Substitutions in a nanobody designed against Bacteroidota Dps

The target was the non-specific DNA-binding protein Dps from Bacteroidota, a member of a ferritin-like family that protects bacterial DNA under stress. The site lay on two helical stretches and their neighbouring loops.

Target sequence: MIMETKEKTFVRLGFNQKDTSELIGQINLLISSYHVHYQKLRNFHWNVTGKDFFDLHEKFEELYDFSKVNIDDLAERVRVFGARPTATLHEYLAASKIAEPEGIPGPDDMVDQILTDFEILLSQMINVLETANDLGDVSTIDLVNSMVKQTEKYYWMFTSWLEEK

Starting nanobody (VHH, 122 residues): DVQLVESGGGSVQAGGSLRLSCAASGRTLSDLTIAWFRQAPGKEREFVVAIFADTYVTSYADSVKGRFTISVDNAKDTVYLQMNSLKPEDTAVYYCAANLKGSFEEEDFDYWGLGTQVTVSS

Structure prediction before any mutation:
Amino acid sequence: MIMETKEKTFVRLGFNQKDTSELIGQINLLISSYHVHYQKLRNFHWNVTGKDFFDLHEKFEELYDFSKVNIDDLAERVRVFGARPTATLHEYLAASKIAEPEGIPGPDDMVDQILTDFEILLSQMINVLETANDLGDVSTIDLVNSMVKQTEKYYWMFTSWLEEK
Amino acid sequence: DVQLVESGGGSVQAGGSLRLSCAASGRTLSDLTIAWFRQAPGKEREFVVAIFADTYVTSYADSVKGRFTISVDNAKDTVYLQMNSLKPEDTAVYYCAANLKGSFEEEDFDYWGLGTQVTVSS
């Protein structure tokens, strides 16, 4: 009888020359930070007040809808490798490099925190891209590159919002 | 119900390398969060590195980043700590610890090994 460990999913996809555990760990770190970011955006969408309410209320929702799609795509990529995506709130909080907000910040501070989140997410995405490149994993490169472009565009937009001050 | 046995400690000159092992039993390694802690004489125990064994997410103390690498072999229920570019400041008893809570906080680690001595001489 053939030993079960011989036919790991990543081997059947052509990655048997390198250990994929580093890539999986980096994707799961990104998933974890993204969940904290996602919940922060929902918090800010619900709680923003003031004269900028309509634009920020709508933009925070647009962003967390984006975050939801990106999280799902990342988690399903982990499943394609036959690995388990990080899937509990405990693990998200333990691993995330993005911090939860304290109290209810004002609109400028909300946007500052989101920009800081983007910087953290971009750094983690770059780490995934470097490891995926070393493995020849063109599908992960393609997926994460699209997320980088999205995040950079919103970074410019929110930076522009703050500049009027 | 989780037992952890460290091995691989020893003496080495500064700049050298050692690899520690932690064999887990009583539960499948992939159910565990595993960490290495260390304690030098007269000092508080300090966090070195942790990993979720099923998702491979890691967190390293700043003092060891780039020099130490944690890895898992789930088929052998064993965690490894590769320690490179060792310094006299790395001298300590190294403890393998585990929890089932998905936490990297020291207070959440319920299972501890007896430790293995690492000595780095200048």

Numbering runs sequentially along each chain, with no antibody scheme applied. All structures were predicted by computer, and every effect below was judged from the modelled interface, with nothing measured.

One helix of the target presented Ser21, Ile24, Gly25, Asn28 and Leu29. The other presented His90, Glu91, Ala94 and Ala95, with the loop from Arg84 to Ala87 before it and Lys97 just after. The starting binder made contact mainly through CDR2. Its Phe52 rested against Glu91, and its Asp54 formed a salt bridge with Arg84 while lying near the like-charged Glu91. Its Thr55 packed against Asn28 and Thr86 and made a backbone hydrogen bond to Asn28. Binder Tyr56 covered Ser21 and Ile24, Val57 covered Asn28 and Leu29, and Phe104 in CDR3 met Ala94. Each mutant was built on and compared with the reference, meaning the best design up to that point.

The first mutant combined p.Ser59Asp in CDR2 with p.Gly102Ala in CDR3 and was predicted to be beneficial. Ser59 had only grazed the target's Lys97, whereas the negatively charged Asp59 formed a salt bridge with it. Gly102 had lain loosely beside the target's His90, Glu91 and Ala94, whereas Ala102 packed against Glu91 and made a backbone hydrogen bond to His90, as the binder's Lys101 now did too. Binder Phe52 lost its packing with Glu91, and Thr55 its packing with Thr86. Charge pairing and a less flexible CDR3 could each have helped, but their shares could not be separated. Both replacements entered the reference.

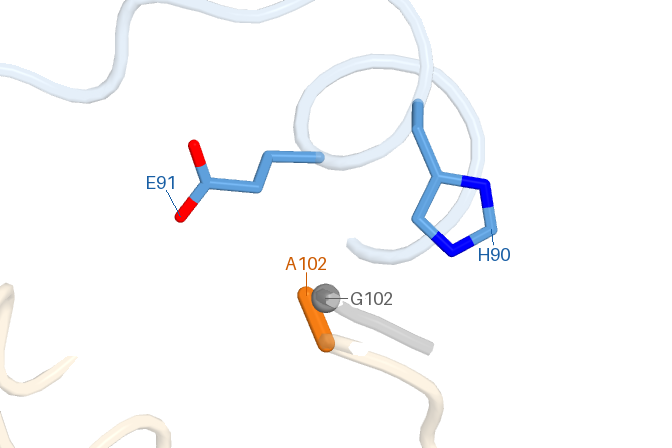
The p.Gly102Ala replacement beside target His90 and Glu91, with the old side chain gray, the new one orange and target residues blue. Here and below, any dashes link polar atoms that lie close in one sampled model; the text follows the consensus of the predictions, so the two can differ.

Pairing p.Thr55Lys with p.Tyr56Trp in CDR2 was predicted to be severely deleterious. In the reference, Thr55 lay against the target's Asn28 and Arg84, and Tyr56 against Ser21 and Ile24. The mutant could not be placed on the target with confidence. A positive charge near Arg84 or an oversized ring at the helix might have been responsible, and neither replacement was kept.

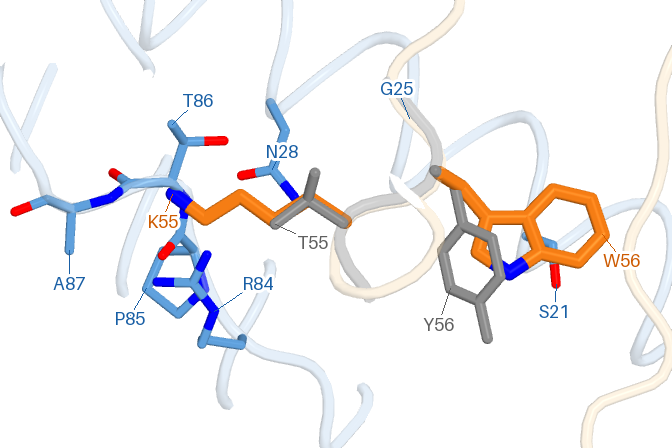
The p.Thr55Lys and p.Tyr56Trp mutant laid onto the earlier design's pose, near target Ser21, Asn28, Arg84 and Thr86.

In CDR3, p.Ala102Lys was predicted to be helpful. Lys102 preserved the alanine's backbone hydrogen bond to the target's His90 and its packing against Glu91, and added a salt bridge to Glu91. The long side chain also brought its positive charge near the target's Arg84, but the attraction apparently outweighed that repulsion. This mutant became the reference.

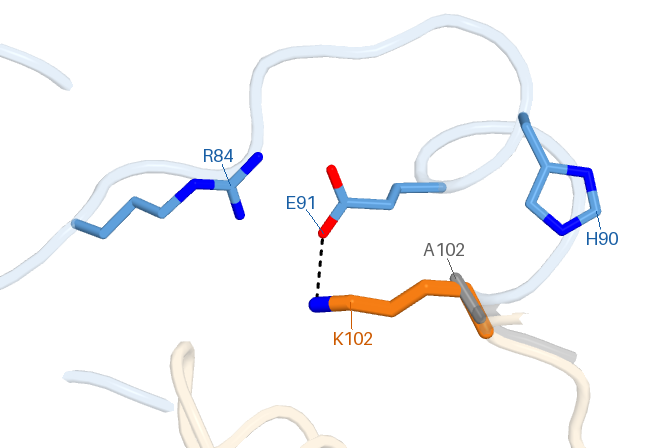
The p.Ala102Lys replacement with target Arg84, His90 and Glu91.

A mutant carrying p.Phe52Tyr and p.Tyr56Asp was predicted to be very harmful. The binder's Phe52 had been making light contact with the target's Ala94 and Ala95, while Tyr56 covered Ser21 and Ile24. No reliable pose emerged after the change. Aspartate seemed a poor partner for the nonpolar Ile24, although this pair alone could not show which replacement was at fault.

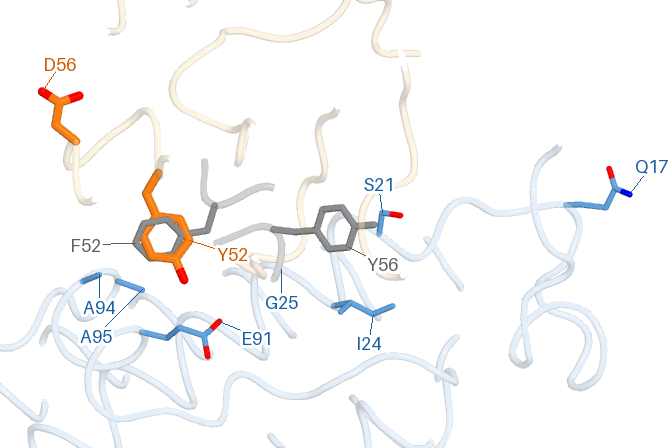
The p.Phe52Tyr and p.Tyr56Asp replacements with target Ser21, Ile24, Glu91, Ala94 and Ala95.

The CDR3 replacement p.Phe104Leu was predicted to be neutral. By this stage Phe104 only skimmed the target's Ala94 and Ala95, and leucine similarly skimmed Ala94. With so little contact at stake, either hydrophobic side chain appeared adequate. The reference retained phenylalanine.

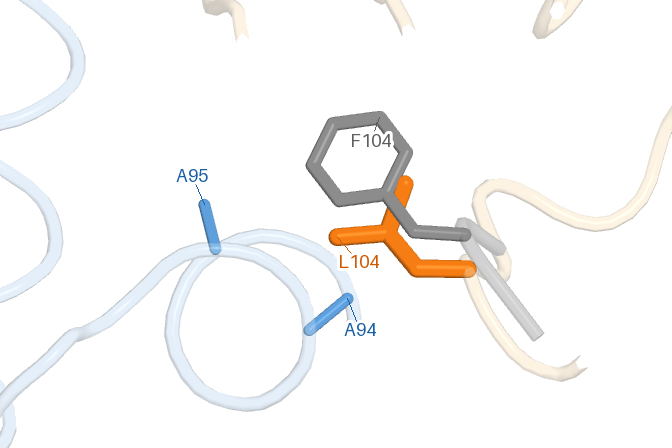
The p.Phe104Leu replacement beside target Ala94 and Ala95.

For p.Thr55Trp, the predicted effect was strongly deleterious. In the current reference, Thr55 sat against the target's Asn28 and Thr86, with its backbone hydrogen-bonded to Asn28. Tryptophan left the binding pose uncertain. Its broad double ring may not have fitted between the helix and the loop, though there were no dependable contacts to confirm this.

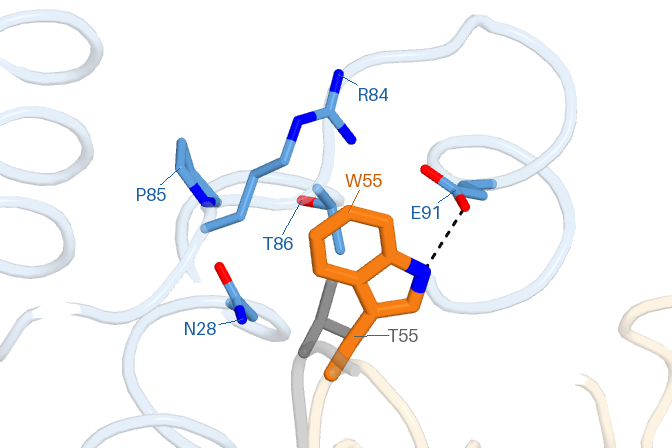
The p.Thr55Trp replacement among target Asn28, Arg84, Pro85, Thr86 and Glu91.

Together, p.Phe52Ile and p.Asp54Ser were predicted to be harmful. Neither new residue kept a stable contact with the target, so the light touch on Ala94 and Ala95 and the salt bridge to Arg84 both disappeared. In the binder's CDR3, Lys102 lost its backbone hydrogen bond to His90, while Phe104 gained packing against Ala95. The cost could have come from either CDR2 position or from both.

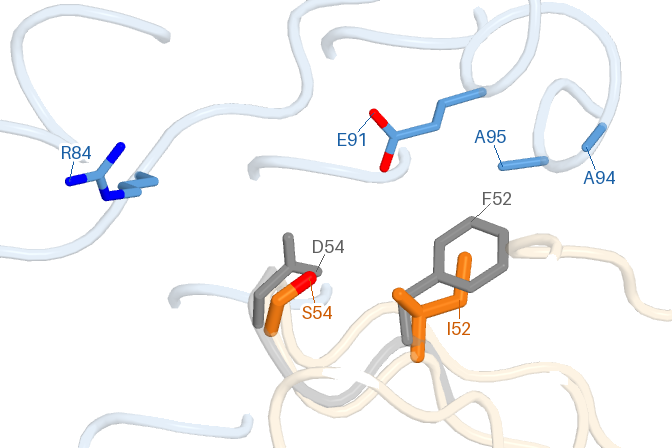
The p.Phe52Ile and p.Asp54Ser replacements with target Arg84, Glu91, Ala94 and Ala95.

On its own, p.Tyr56Asp was predicted to be highly deleterious. The tyrosine's packing against the target's Ser21 and Ile24 gave way to a complex with no trustworthy pose. A short, charged side chain presumably could not stand in for a ring on this uncharged patch. The replacement was thus sufficient to account for the earlier double mutant's result, leaving the effect of p.Phe52Tyr unknown.

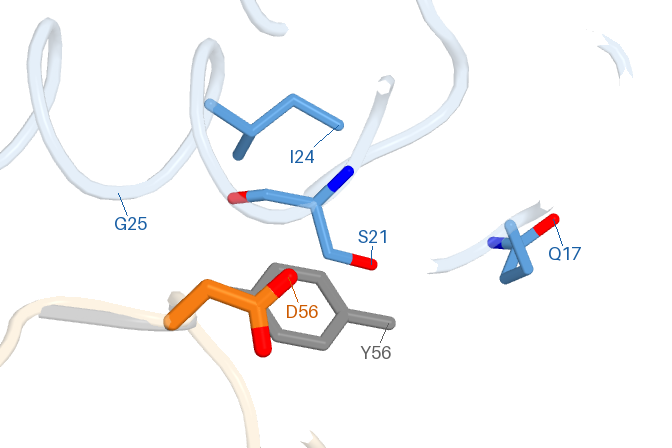
The p.Tyr56Asp mutant laid onto the earlier design's pose, near target Gln17, Ser21, Ile24 and Gly25.

At the same position, p.Tyr56Ile was predicted to be very harmful. Isoleucine still packed against the target helix, but at Ser21 and Gly25 instead of Ser21 and Ile24. Hydrophobic character alone was evidently insufficient, and the reach or flat shape of the ring may have been needed to engage Ile24.

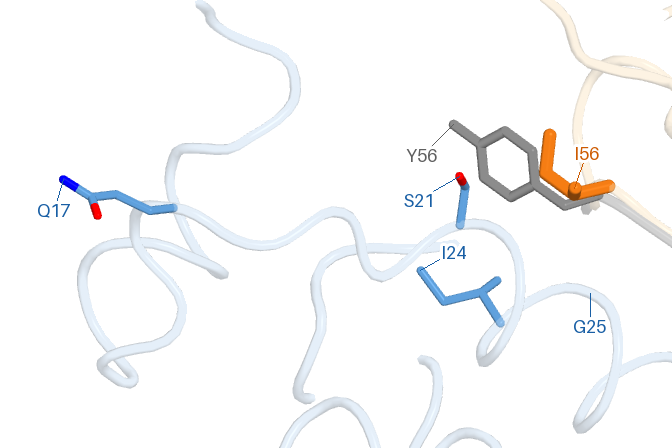
The p.Tyr56Ile replacement facing target Ser21, Ile24 and Gly25.

The mutant with p.Tyr56Ser was predicted to be strongly deleterious. Serine made only faint contact with the target's Ser21 and Gly25 and left Ile24 uncovered. It offered a hydroxyl group, as tyrosine did, but that apparently counted for little without the ring that had supplied the packing surface.

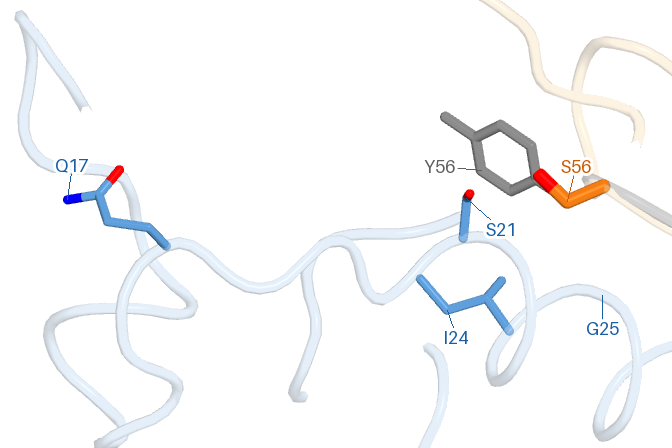
The p.Tyr56Ser replacement facing target Ser21, Ile24 and Gly25.

Reversing a CDR2 charge with p.Asp54Arg was predicted to be harmful. Asp54 had paired with the target's Arg84 at the price of sitting near Glu91. Arg54 packed against Arg84, but this put two positive charges together where there had been a salt bridge. Removing the acid from the vicinity of Glu91 did not appear to compensate.

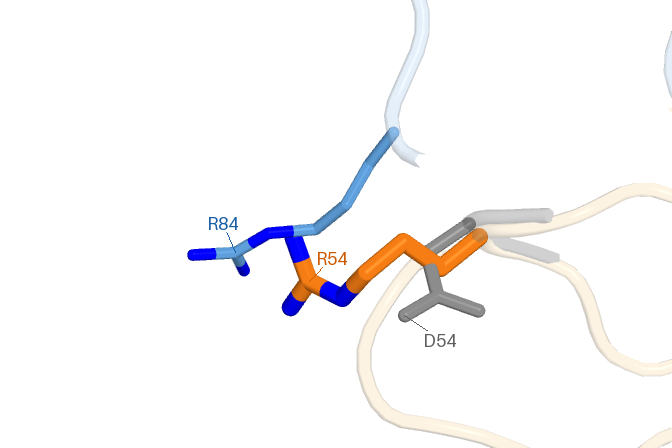
The p.Asp54Arg replacement beside target Arg84.

With p.Tyr56Val, the change was predicted to be severely deleterious. Valine held on to the target's Ser21 but lost the packing against Ile24. As with isoleucine, a compact branched side chain seemed unable to span the stretch of helix that tyrosine covered.

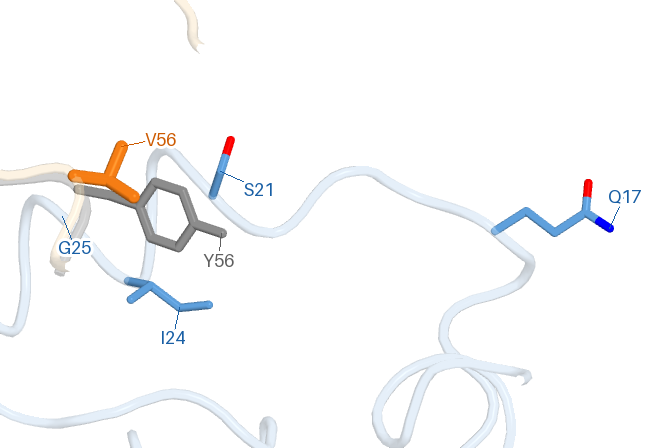
The p.Tyr56Val replacement facing target Ser21, Ile24 and Gly25.

The p.Tyr56Asn replacement was predicted to be harmful, though less so than the other changes made there. Asparagine brushed the target's Ser21 and Gly25 and did not reproduce the packing against Ile24, which probably explained the loss. Its contacts resembled those of serine and did not reveal why the penalty was smaller.

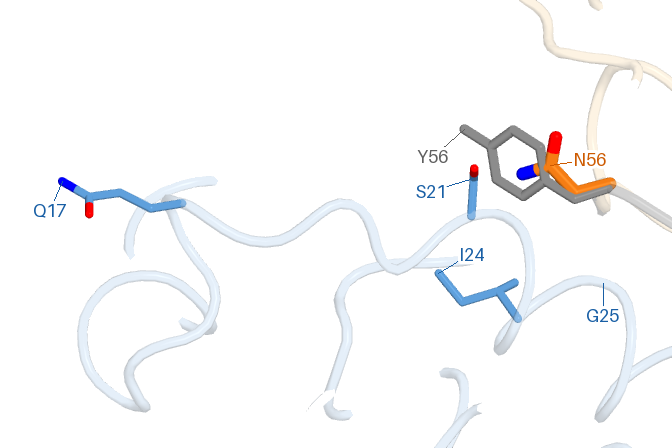
The p.Tyr56Asn replacement facing target Ser21, Ile24 and Gly25.

Taken singly, p.Phe52Leu was predicted to be deleterious. Leucine gave up the phenylalanine's slight contact with the target's Ala94 and Ala95, and the binder's Lys102 again lost its backbone hydrogen bond to His90. Since that bond had also vanished in the mutant containing Ile52, the ring at position 52 may have helped to position CDR3, mattering more than its own contacts suggested.

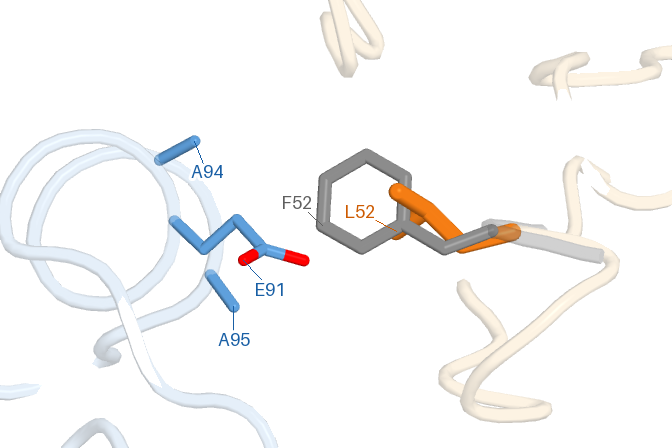
The p.Phe52Leu replacement near target Glu91, Ala94 and Ala95.

The single replacement p.Asp54Lys was predicted to be very harmful. It removed the acid that paired with the target's Arg84, and no convincing pose was found. As with arginine, repulsion from Arg84 was a plausible cause, but the contacts could not explain why lysine fared worse.

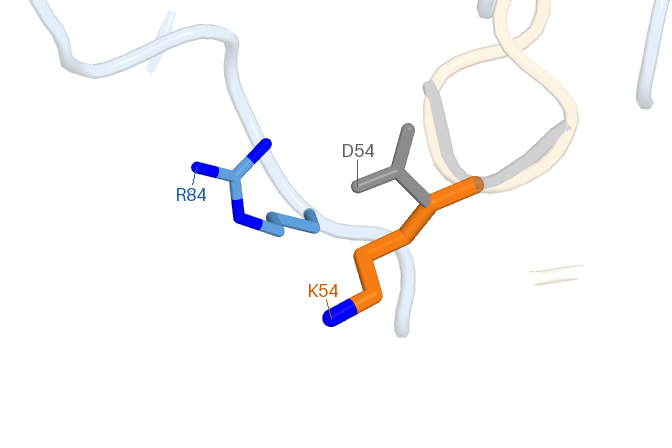
The p.Asp54Lys mutant laid onto the earlier design's pose, beside target Arg84.

Introducing p.Thr55Tyr was predicted to be beneficial. Tyrosine kept the backbone hydrogen bond to the target's Asn28. Where threonine had packed against Asn28 and Thr86, the ring lay against Arg84, Pro85, Thr86 and Glu91, and the residue added a hydrogen bond to Glu91. The binder's Asp54 was no longer close to Glu91, and Lys102 gave up its salt bridge to that residue. A single ring tipped with a hydroxyl seemed to suit this space in a way that the wider tryptophan had not. This mutant became the reference.

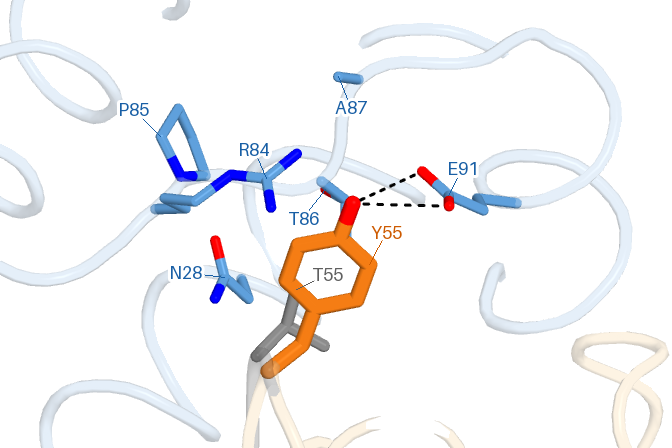
The p.Thr55Tyr replacement among target Asn28, Arg84, Pro85, Thr86 and Glu91.

Retested alongside Tyr55, p.Tyr56Ile was predicted to be strongly deleterious. The reference still packed Tyr56 against the target's Ser21 and Ile24, and this time the isoleucine mutant had no dependable pose. The added contacts at position 55 therefore did not seem to make the neighbouring ring dispensable.

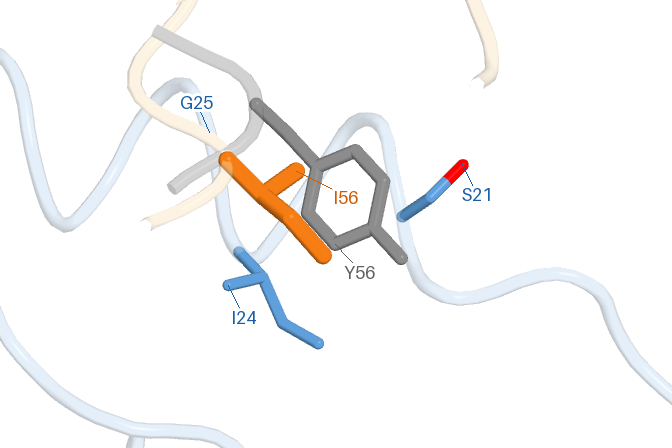
The p.Tyr56Ile replacement near target Ser21, Ile24 and Gly25.

The mutant carrying p.Tyr55Asn was predicted to be severely harmful. Asparagine retained the hydrogen bonds to the target's Asn28 and Glu91, but packed only against Asn28, abandoning Arg84, Pro85, Thr86 and Glu91. The binder's Lys102 recovered its salt bridge to Glu91, while like charges came together again between Lys102 and Arg84 and between Asp54 and Glu91. Because both hydrogen bonds survived, the advantage of tyrosine probably lay in its packing, perhaps aided by the separation of those charges.

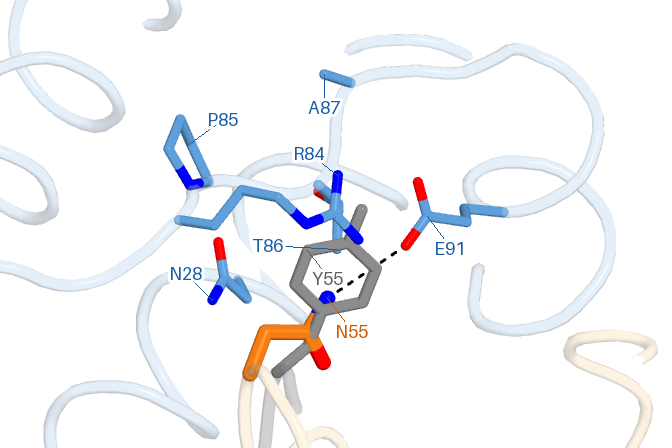
The p.Tyr55Asn replacement among target Asn28, Arg84, Pro85, Thr86 and Glu91.

The best design overall differed from the start by p.Thr55Tyr, p.Ser59Asp and p.Gly102Lys, the last reached through alanine. It was predicted to be far better than the starting nanobody, with a confidently modelled interface.

Final sequence: DVQLVESGGGSVQAGGSLRLSCAASGRTLSDLTIAWFRQAPGKEREFVVAIFADYYVTDYADSVKGRFTISVDNAKDTVYLQMNSLKPEDTAVYYCAANLKKSFEEEDFDYWGLGTQVTVSS

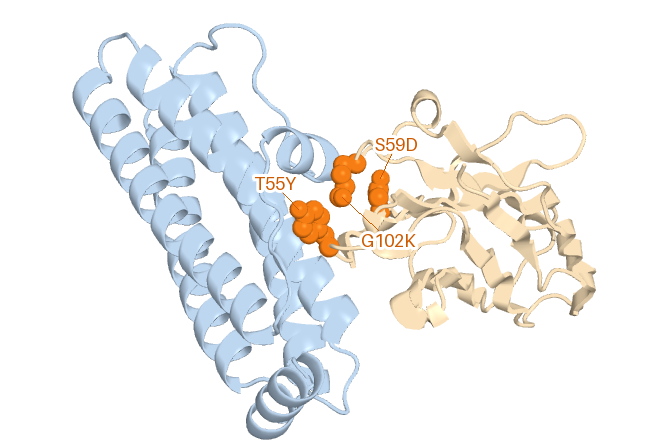
The whole final complex, with the target pale blue, the binder pale orange and the side chains that differ from the start as orange spheres.

For this target, the predictions favored two adjacent tyrosines in the binder's CDR2. Tyr55 covered the loop from Arg84 to Thr86 and hydrogen-bonded to Asn28 and Glu91, while Tyr56 covered Ser21 and Ile24. Beside them, the small hydrophobic Val57, which was never varied, packed against Asn28 and Leu29. The favored design also placed an acid at binder position 59 opposite Lys97, although that replacement was never tested alone. In CDR3, Lys101 and Lys102 made backbone hydrogen bonds to His90, and lysine was preferred to alanine at 102, where it lay against Glu91.

The predictions also favored keeping the binder's Phe52 and Asp54, even though neither was among the firm contacts of the final model, while position 104 accepted phenylalanine or leucine. They argued against leucine at 52, a positive charge at 54 facing the target's Arg84, tryptophan or asparagine at 55, and, most consistently, any of the smaller polar, acidic or aliphatic side chains tried in place of Tyr56.